Researcher: How can a binder cover exposed hydrophobic side chains while satisfying the polar and positively charged groups around them? That is the problem at this site on a Paenibacillus transcriptional repressor.

The target is MESAPTLAAAREKLERLHIRLTPLRRAVLETMHGEAARPSVDALCRLLRPRFPRVNATAVRNAVLVFDKLGLLPPSDGDGSSRAG

The starting 66-residue minibinder is MSVEERIDISLERIERKSGLSKDEKFREIVRLMDRVDEMRDRRAARRLSRKLKRLFDRLDEVFPGQ

This is the structural model for those sequences.
């Protein structure tokens, strides 16, 4: 059973590549692994605002781009038919 | 030289630099994203982020495997 092995594997890959896991990037990674469906950048900003009041969409989008290109995000099975905005 | 122009120059150097592995180029692009995330000019940061994404897309097409 491999529930949530991607978070641990994701962290290991980032360390192997010497990519800094800033507090914001860590929070993005954890939030995306904790959601049933892959949240949008706007949704991520809203979820992160209580902990990161200065969070902006550009920084969140950059973190998502990096993780997506490295294959570190959970699959997007939700197809977007029911959005949580 | 502006911050935006410095980052543009760095993007071109990464693209032209032969001999770097995909992982090494990826790491340099992420380092530039760190600089973009710190920019005060959010509109320039948005432009640079799109350029960085295009570089990522182009890099994946050039390197075999990933």
């Amino acid at each position: 059973m491999e529930s949530a092995p991607t978070l641990a594997a994701a962290r290991e890959k980032l360390e192997r590549l010497h990519i800094r896991l800033t507090p914001l990037r860590r929070a993005v990674l954890e939030t995306m692994h904790g959601e049933a469906a892959r949240p949008s950048v706007d949704a991520l900003c809203r979820l992160l605002r209580p902990r990161f009041p200065r969070v902006n969409a550009t920084a969140v989008r950059n973190a998502v781009l990096v993780f997506d290109k490295l294959g570190l995000l959970p699959p997007s099975d939700g197809d977007g038919s029911s959005r949580a905005g | 030289m502006s911050v935006e122009e410095r980052i543009d120059i760095s993007l071109e150097r990464i693209e032209r630099k032969s001999g770097l592995s995909k992982d090494e180029k990826f790491r340099e692009i992420v380092r530039l994203m760190d600089r973009v995330d710190e920019m005060r000019d959010r509109r320039a940061a948005r432009r640079l982020s799109r350029k960085l994404k295009r570089l990522f897309d182009r890099l994946d097409e050039v390197f075999p495997g990933q």

Modeller: Binder helix 2 lays F26, V30 and M33 across a patch including target I19, V66 and L70, while D34 pairs with target R25. Helix 3 sets F56 against target L65, V66 and K69. All structures and binding effects here are computed and would need experimental confirmation.

Researcher: Is the D23S+R46M+F56Y mutant worse at binding than the start?

Modeller: Yes, it's predicted worse. Y56 hydrogen-bonds to the target backbone at L65 and K69 but gives up phenylalanine's contact with target V66. S23 no longer brushes target L17, M46 stays peripheral, and D37 loses its hydrogen bond to target N62. No swap is isolated, and the start remains the working design.

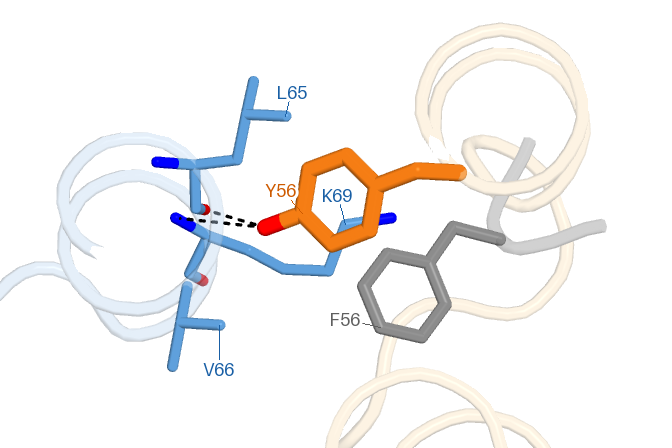
F56Y beside target L65, V66 and K69, with the old side chain gray, the new orange and target residues blue. Throughout, dashed lines are the polar contacts of just the one model drawn; the description keeps to bonds found in a majority of the models.

Researcher: Is binding better after A45L+L52M, or not?

Modeller: Better, the predictions say, so both helix 3 swaps stay. M52 reaches target N62, where leucine made no lasting contact. L45 grazes target N56 and N62 as well as T58. The pose shifts, bringing M33 against target R25 and taking D37 off target A59 and N62, so the gain may be distributed.

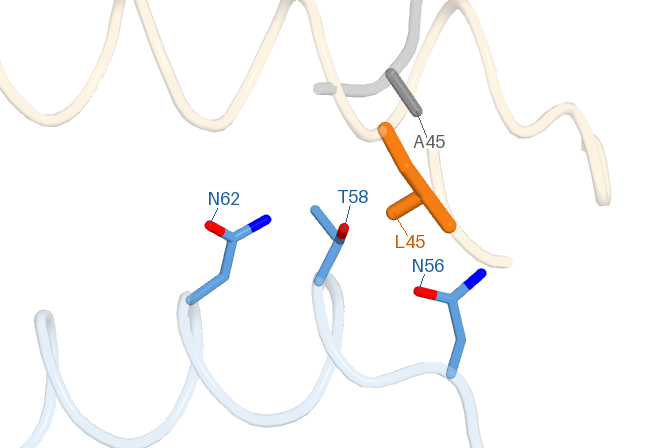
A45L beside target N56, T58 and N62.

Researcher: Is S49G worth pursuing?

Modeller: Yes, predicted binding improves, and it joins the working design. Serine's hydrogen bond to target N62 disappears, but L45 gains a backbone hydrogen bond to that residue and M52 meets target L65. Removing the side chain probably lets helix 3 settle closer.

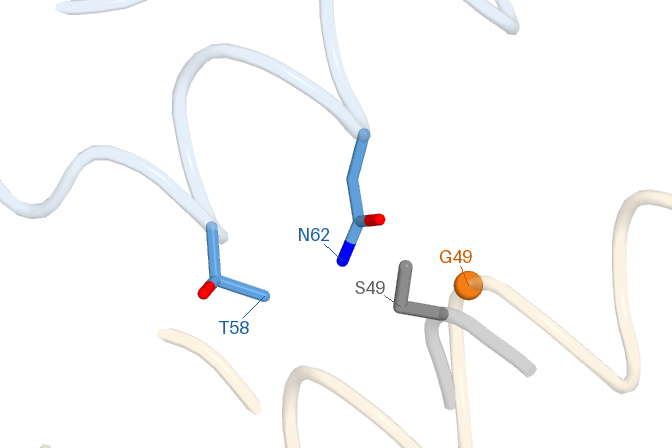
S49G beside target T58 and N62.

Researcher: How does L45A alter recognition of the target?

Modeller: Predicted recognition is about unchanged, so L45 stays. Alanine keeps both the packing against target T58 and the backbone hydrogen bond to target N62, suggesting that leucine's bulk adds little here.

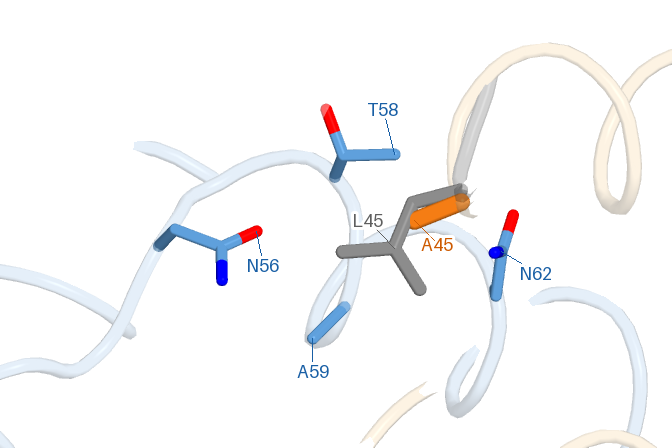
L45A beside target N56, T58, A59 and N62.

Researcher: Could V3E boost binding?

Modeller: No, predicted binding falls sharply. Neither side chain at this helix 1 position holds a target contact, and M33 even gains a backbone hydrogen bond to target R25. The contacts don't explain the loss.

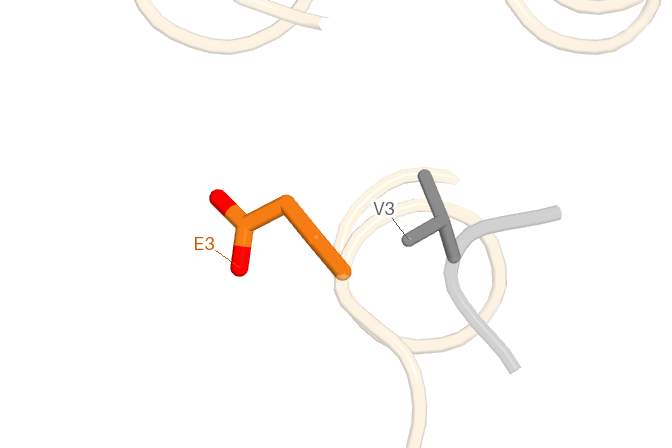
V3E, with no target residue close enough to draw.

Researcher: True or false: E28A+R42P+F56M changes binding very little.

Modeller: False; modelled binding improves, and all three carry forward. M56 covers target L65, V66 and K69, as phenylalanine did. Position 42 still skims target N56, and 28 stays off the interface. Flexible methionine may fit better, but the credit can't be assigned.

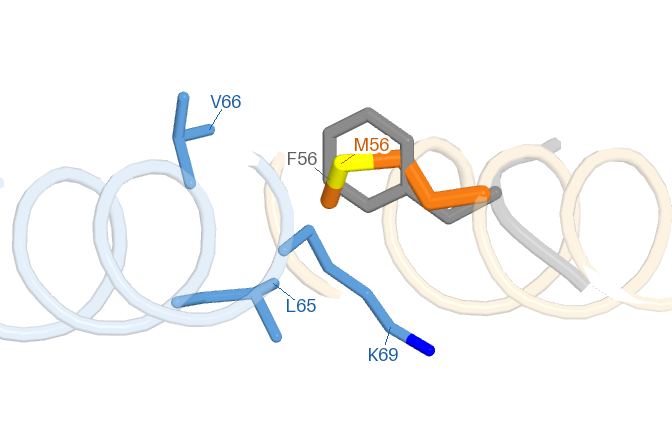
F56M beside target L65, V66 and K69.

Researcher: Is V3E+L45A+M56F worse than the working design?

Modeller: No, they're predicted comparable, so nothing is adopted. A45 loses target A59 and N62, while F56 adds a backbone hydrogen bond to target K69. In a shifted pose, D37 regains target A59 and N62 as other helix 2 contacts go. E3 still contacts nothing, so its earlier penalty seems to depend on context.

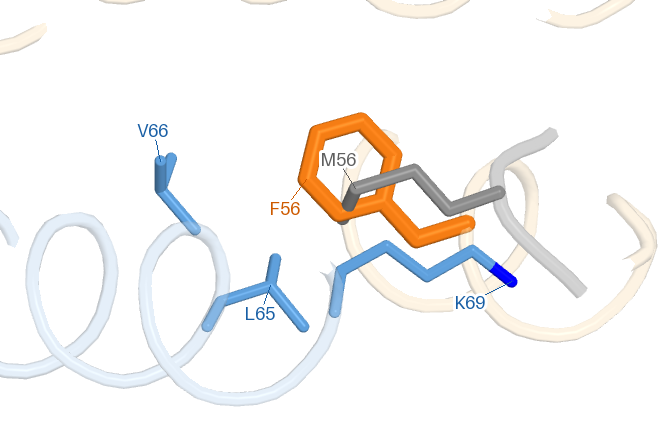
M56F beside target L65, V66 and K69.

Researcher: Is binding better after D23L+M56F, or not?

Modeller: It's predicted worse. L23, on helix 2, rests against target L17 as aspartate did. F56 gains a backbone hydrogen bond to target K69 but leaves target V66. That lost packing may matter, though the swaps aren't separated.

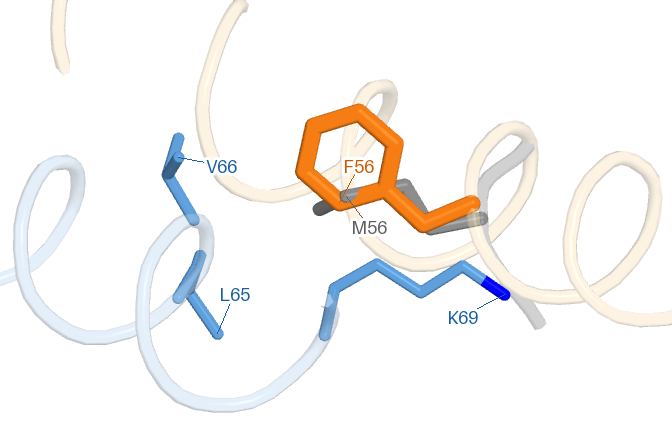
M56F with target L65, V66 and K69.

Researcher: Is the R40S+L45A+M56P mutant worth pursuing?

Modeller: No, its computed binding is far worse. S40 removes a loop charge near target R54, and A45 loses target A59. P56 abandons target L65 and V66, and D60 loses its salt bridge to target K69. Proline is the likeliest cause, since it offers little reach and tends to distort helices.

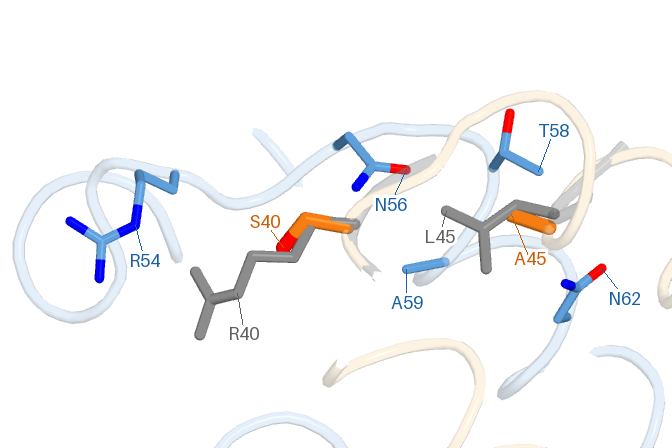
L45A and R40S with target R54, N56, T58, A59 and N62.

Researcher: What does M33N+L45I+L48F do to recognition?

Modeller: It stays roughly level in the predictions, and the working design stands. I45 preserves leucine's contacts, and F48 loses a glancing contact with target N62. Shorter, polar N33 only brushes target R25 and N62, and both it and M56 lose target V66. The contacts don't show why this costs so little.

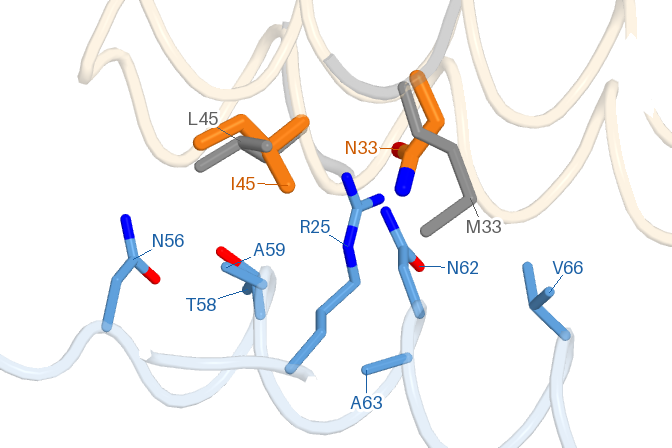
L45I and M33N with target residues including R25, T58, A59, N62 and V66.

Researcher: Could R27M+R46H+L48V strengthen binding?

Modeller: No, expected binding is much weaker, and the mutant can't be reliably placed on the target. R27 lay against target H18 and I19, whereas R46 and L48 hardly reached the surface. That makes losing R27 the main suspect, without isolating it.

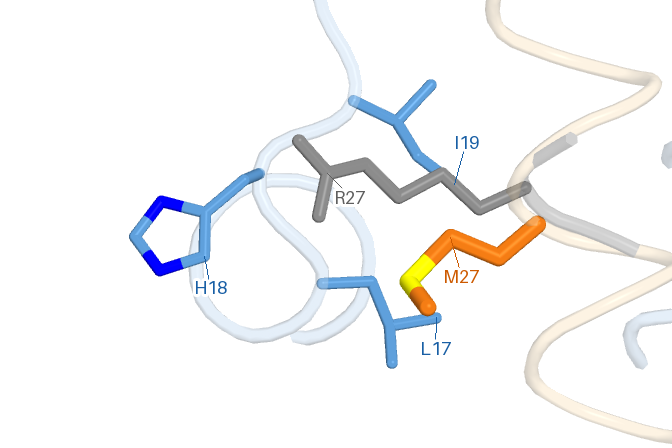
R27M beside target L17, H18 and I19.

Researcher: True or false: D23L+R40D+E61R makes little difference.

Modeller: False; predicted binding improves, and this becomes the working design. L23 keeps the contact with target L17, now hydrocarbon against hydrocarbon, though M52 loses target V66. Binder D40 and R61 have no steady partners, but replacing R40 plausibly relieves repulsion from target R54. D23L also appeared in a losing mutant, so its own contribution is uncertain.

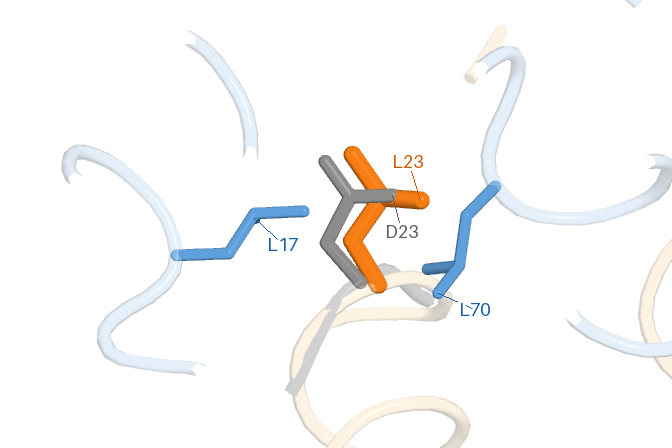
D23L beside target L17 and L70.

Researcher: Does R27L+D40L bind worse than the working design?

Modeller: Yes, far worse by prediction. L27 keeps target I19 but loses H18, while loop position 40 remains out of contact. The binder shifts, separating L23 from target L17 and M33 from target R25. Arginine's long reach may help hold helix 2 in place, although D40L could share the blame.

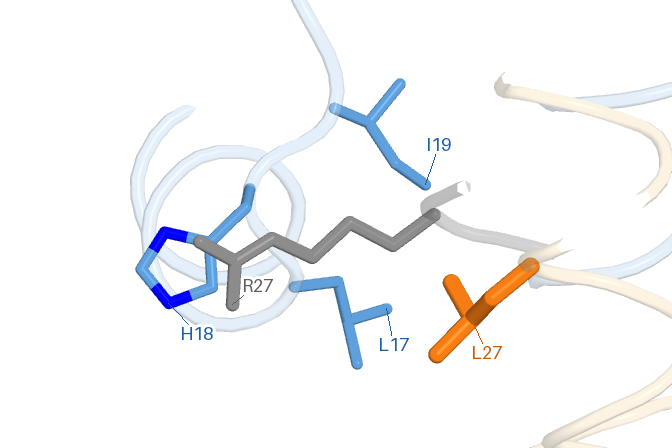
R27L beside target L17, H18 and I19.

Researcher: Is binding better after M56E+D57Q+D60I, or not?

Modeller: No, it's modelled as much worse. Binder D57 and D60, on helix 3, both formed salt bridges with target K69, which their neutral replacements cannot. E56 pairs with target R61 in a shifted pose but leaves target V66 and K69. The new charge pair apparently can't repay those losses.

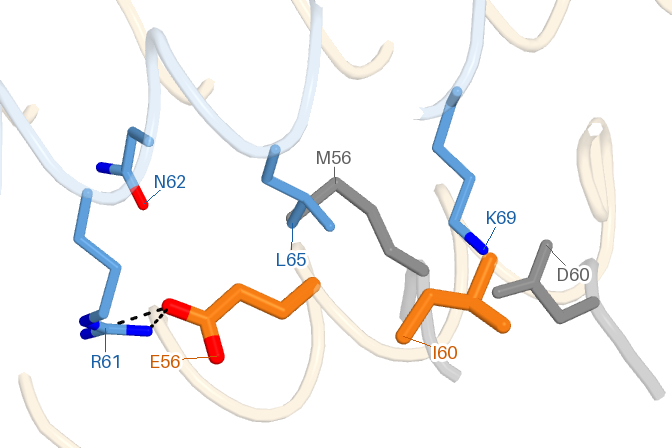
M56E and D60I near target R61, N62, L65 and K69, with the old binder laid onto the new pose.

Researcher: Is D60V alone worth pursuing?

Modeller: No, predicted binding drops steeply. Valine touches target K69 but cannot pair with its charge. Elsewhere, D37 loses its salt bridge to target R25, and L45 and M52 lose some packing. This single swap suggests that the carboxylate matters more than simply filling the space.

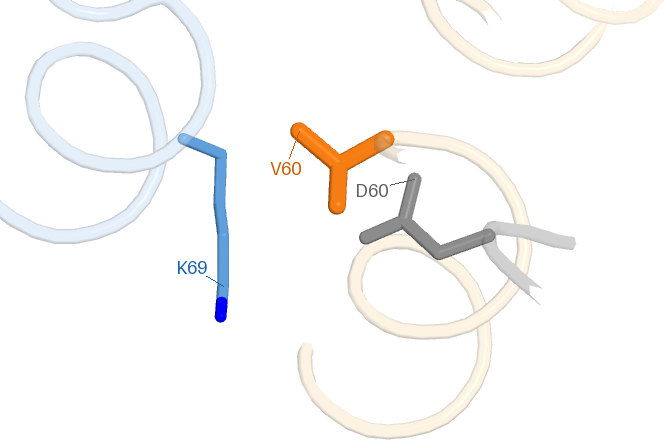
D60V near target K69, with the old binder laid onto the new pose.

Researcher: How does K22I alter recognition?

Modeller: Predicted recognition worsens greatly, and no dependable binding arrangement emerges. K22, on helix 2, had no lasting target contact, so the interface offers no explanation. An effect on the binder's own fold is possible.

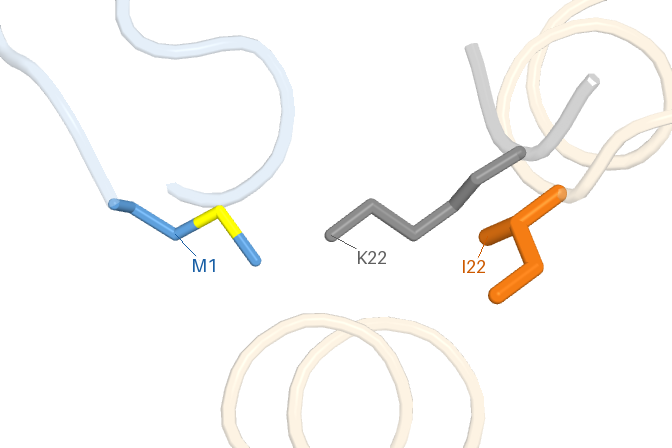
K22I near target M1, with the mutant laid onto the earlier design's pose.

Researcher: Could L23Y+R27S+G49Y boost binding?

Modeller: No, computed binding is far poorer, with no trustworthy placement. L23 and R27 had covered target L17, H18 and I19, while G49 sat beside target N62 and L65. Serine may be too short and the tyrosines too bulky, but their effects can't be separated.

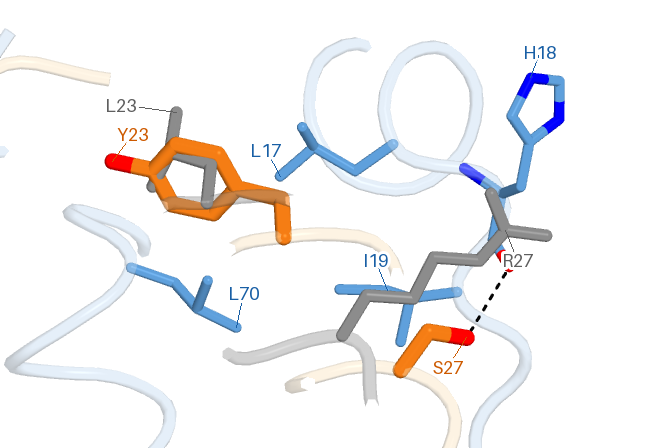
R27S and L23Y with target L17, H18, I19 and L70.

Researcher: Which design comes out best overall?

Modeller: The one carrying A45L+L52M, S49G, E28A+R42P+F56M and D23L+R40D+E61R. Its predicted binding is far better than the start's, with a confidently modelled interface.

Its sequence is MSVEERIDISLERIERKSGLSKLEKFRAIVRLMDRVDEMDDPRALRRLGRKMKRLMDRLDRVFPGQ

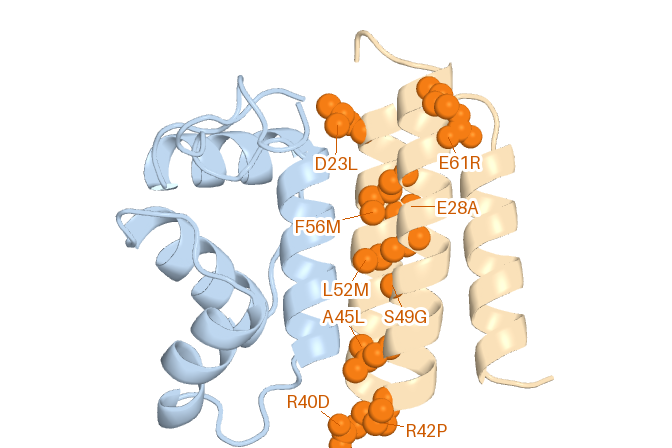
The final complex, with the target pale blue, the binder pale orange and side chains that differ from the start as orange spheres.

Researcher: What does this target want from a binder?

Modeller: The predictions favor a hydrophobic centre flanked by acids. On helix 2, L23, F26, V30 and M33 cover target L17, I19, V66 and L70, and long R27 lies against target H18 and I19. On helix 3, M52, K53 and M56 pack around target L65. Binder D34 and D37 pair with target R25, and D57 and D60 with target K69.

They also favor glycine at binder position 49, beside target N62, while 45 tolerates alanine, leucine or isoleucine. They argue against losing D60's charge and, less certainly because swaps came together, against replacing R27, keeping a positive charge at 40, or putting proline, glutamate or tyrosine at 56. Even binder positions without target contacts, such as V3 and K22, shouldn't be assumed free to change.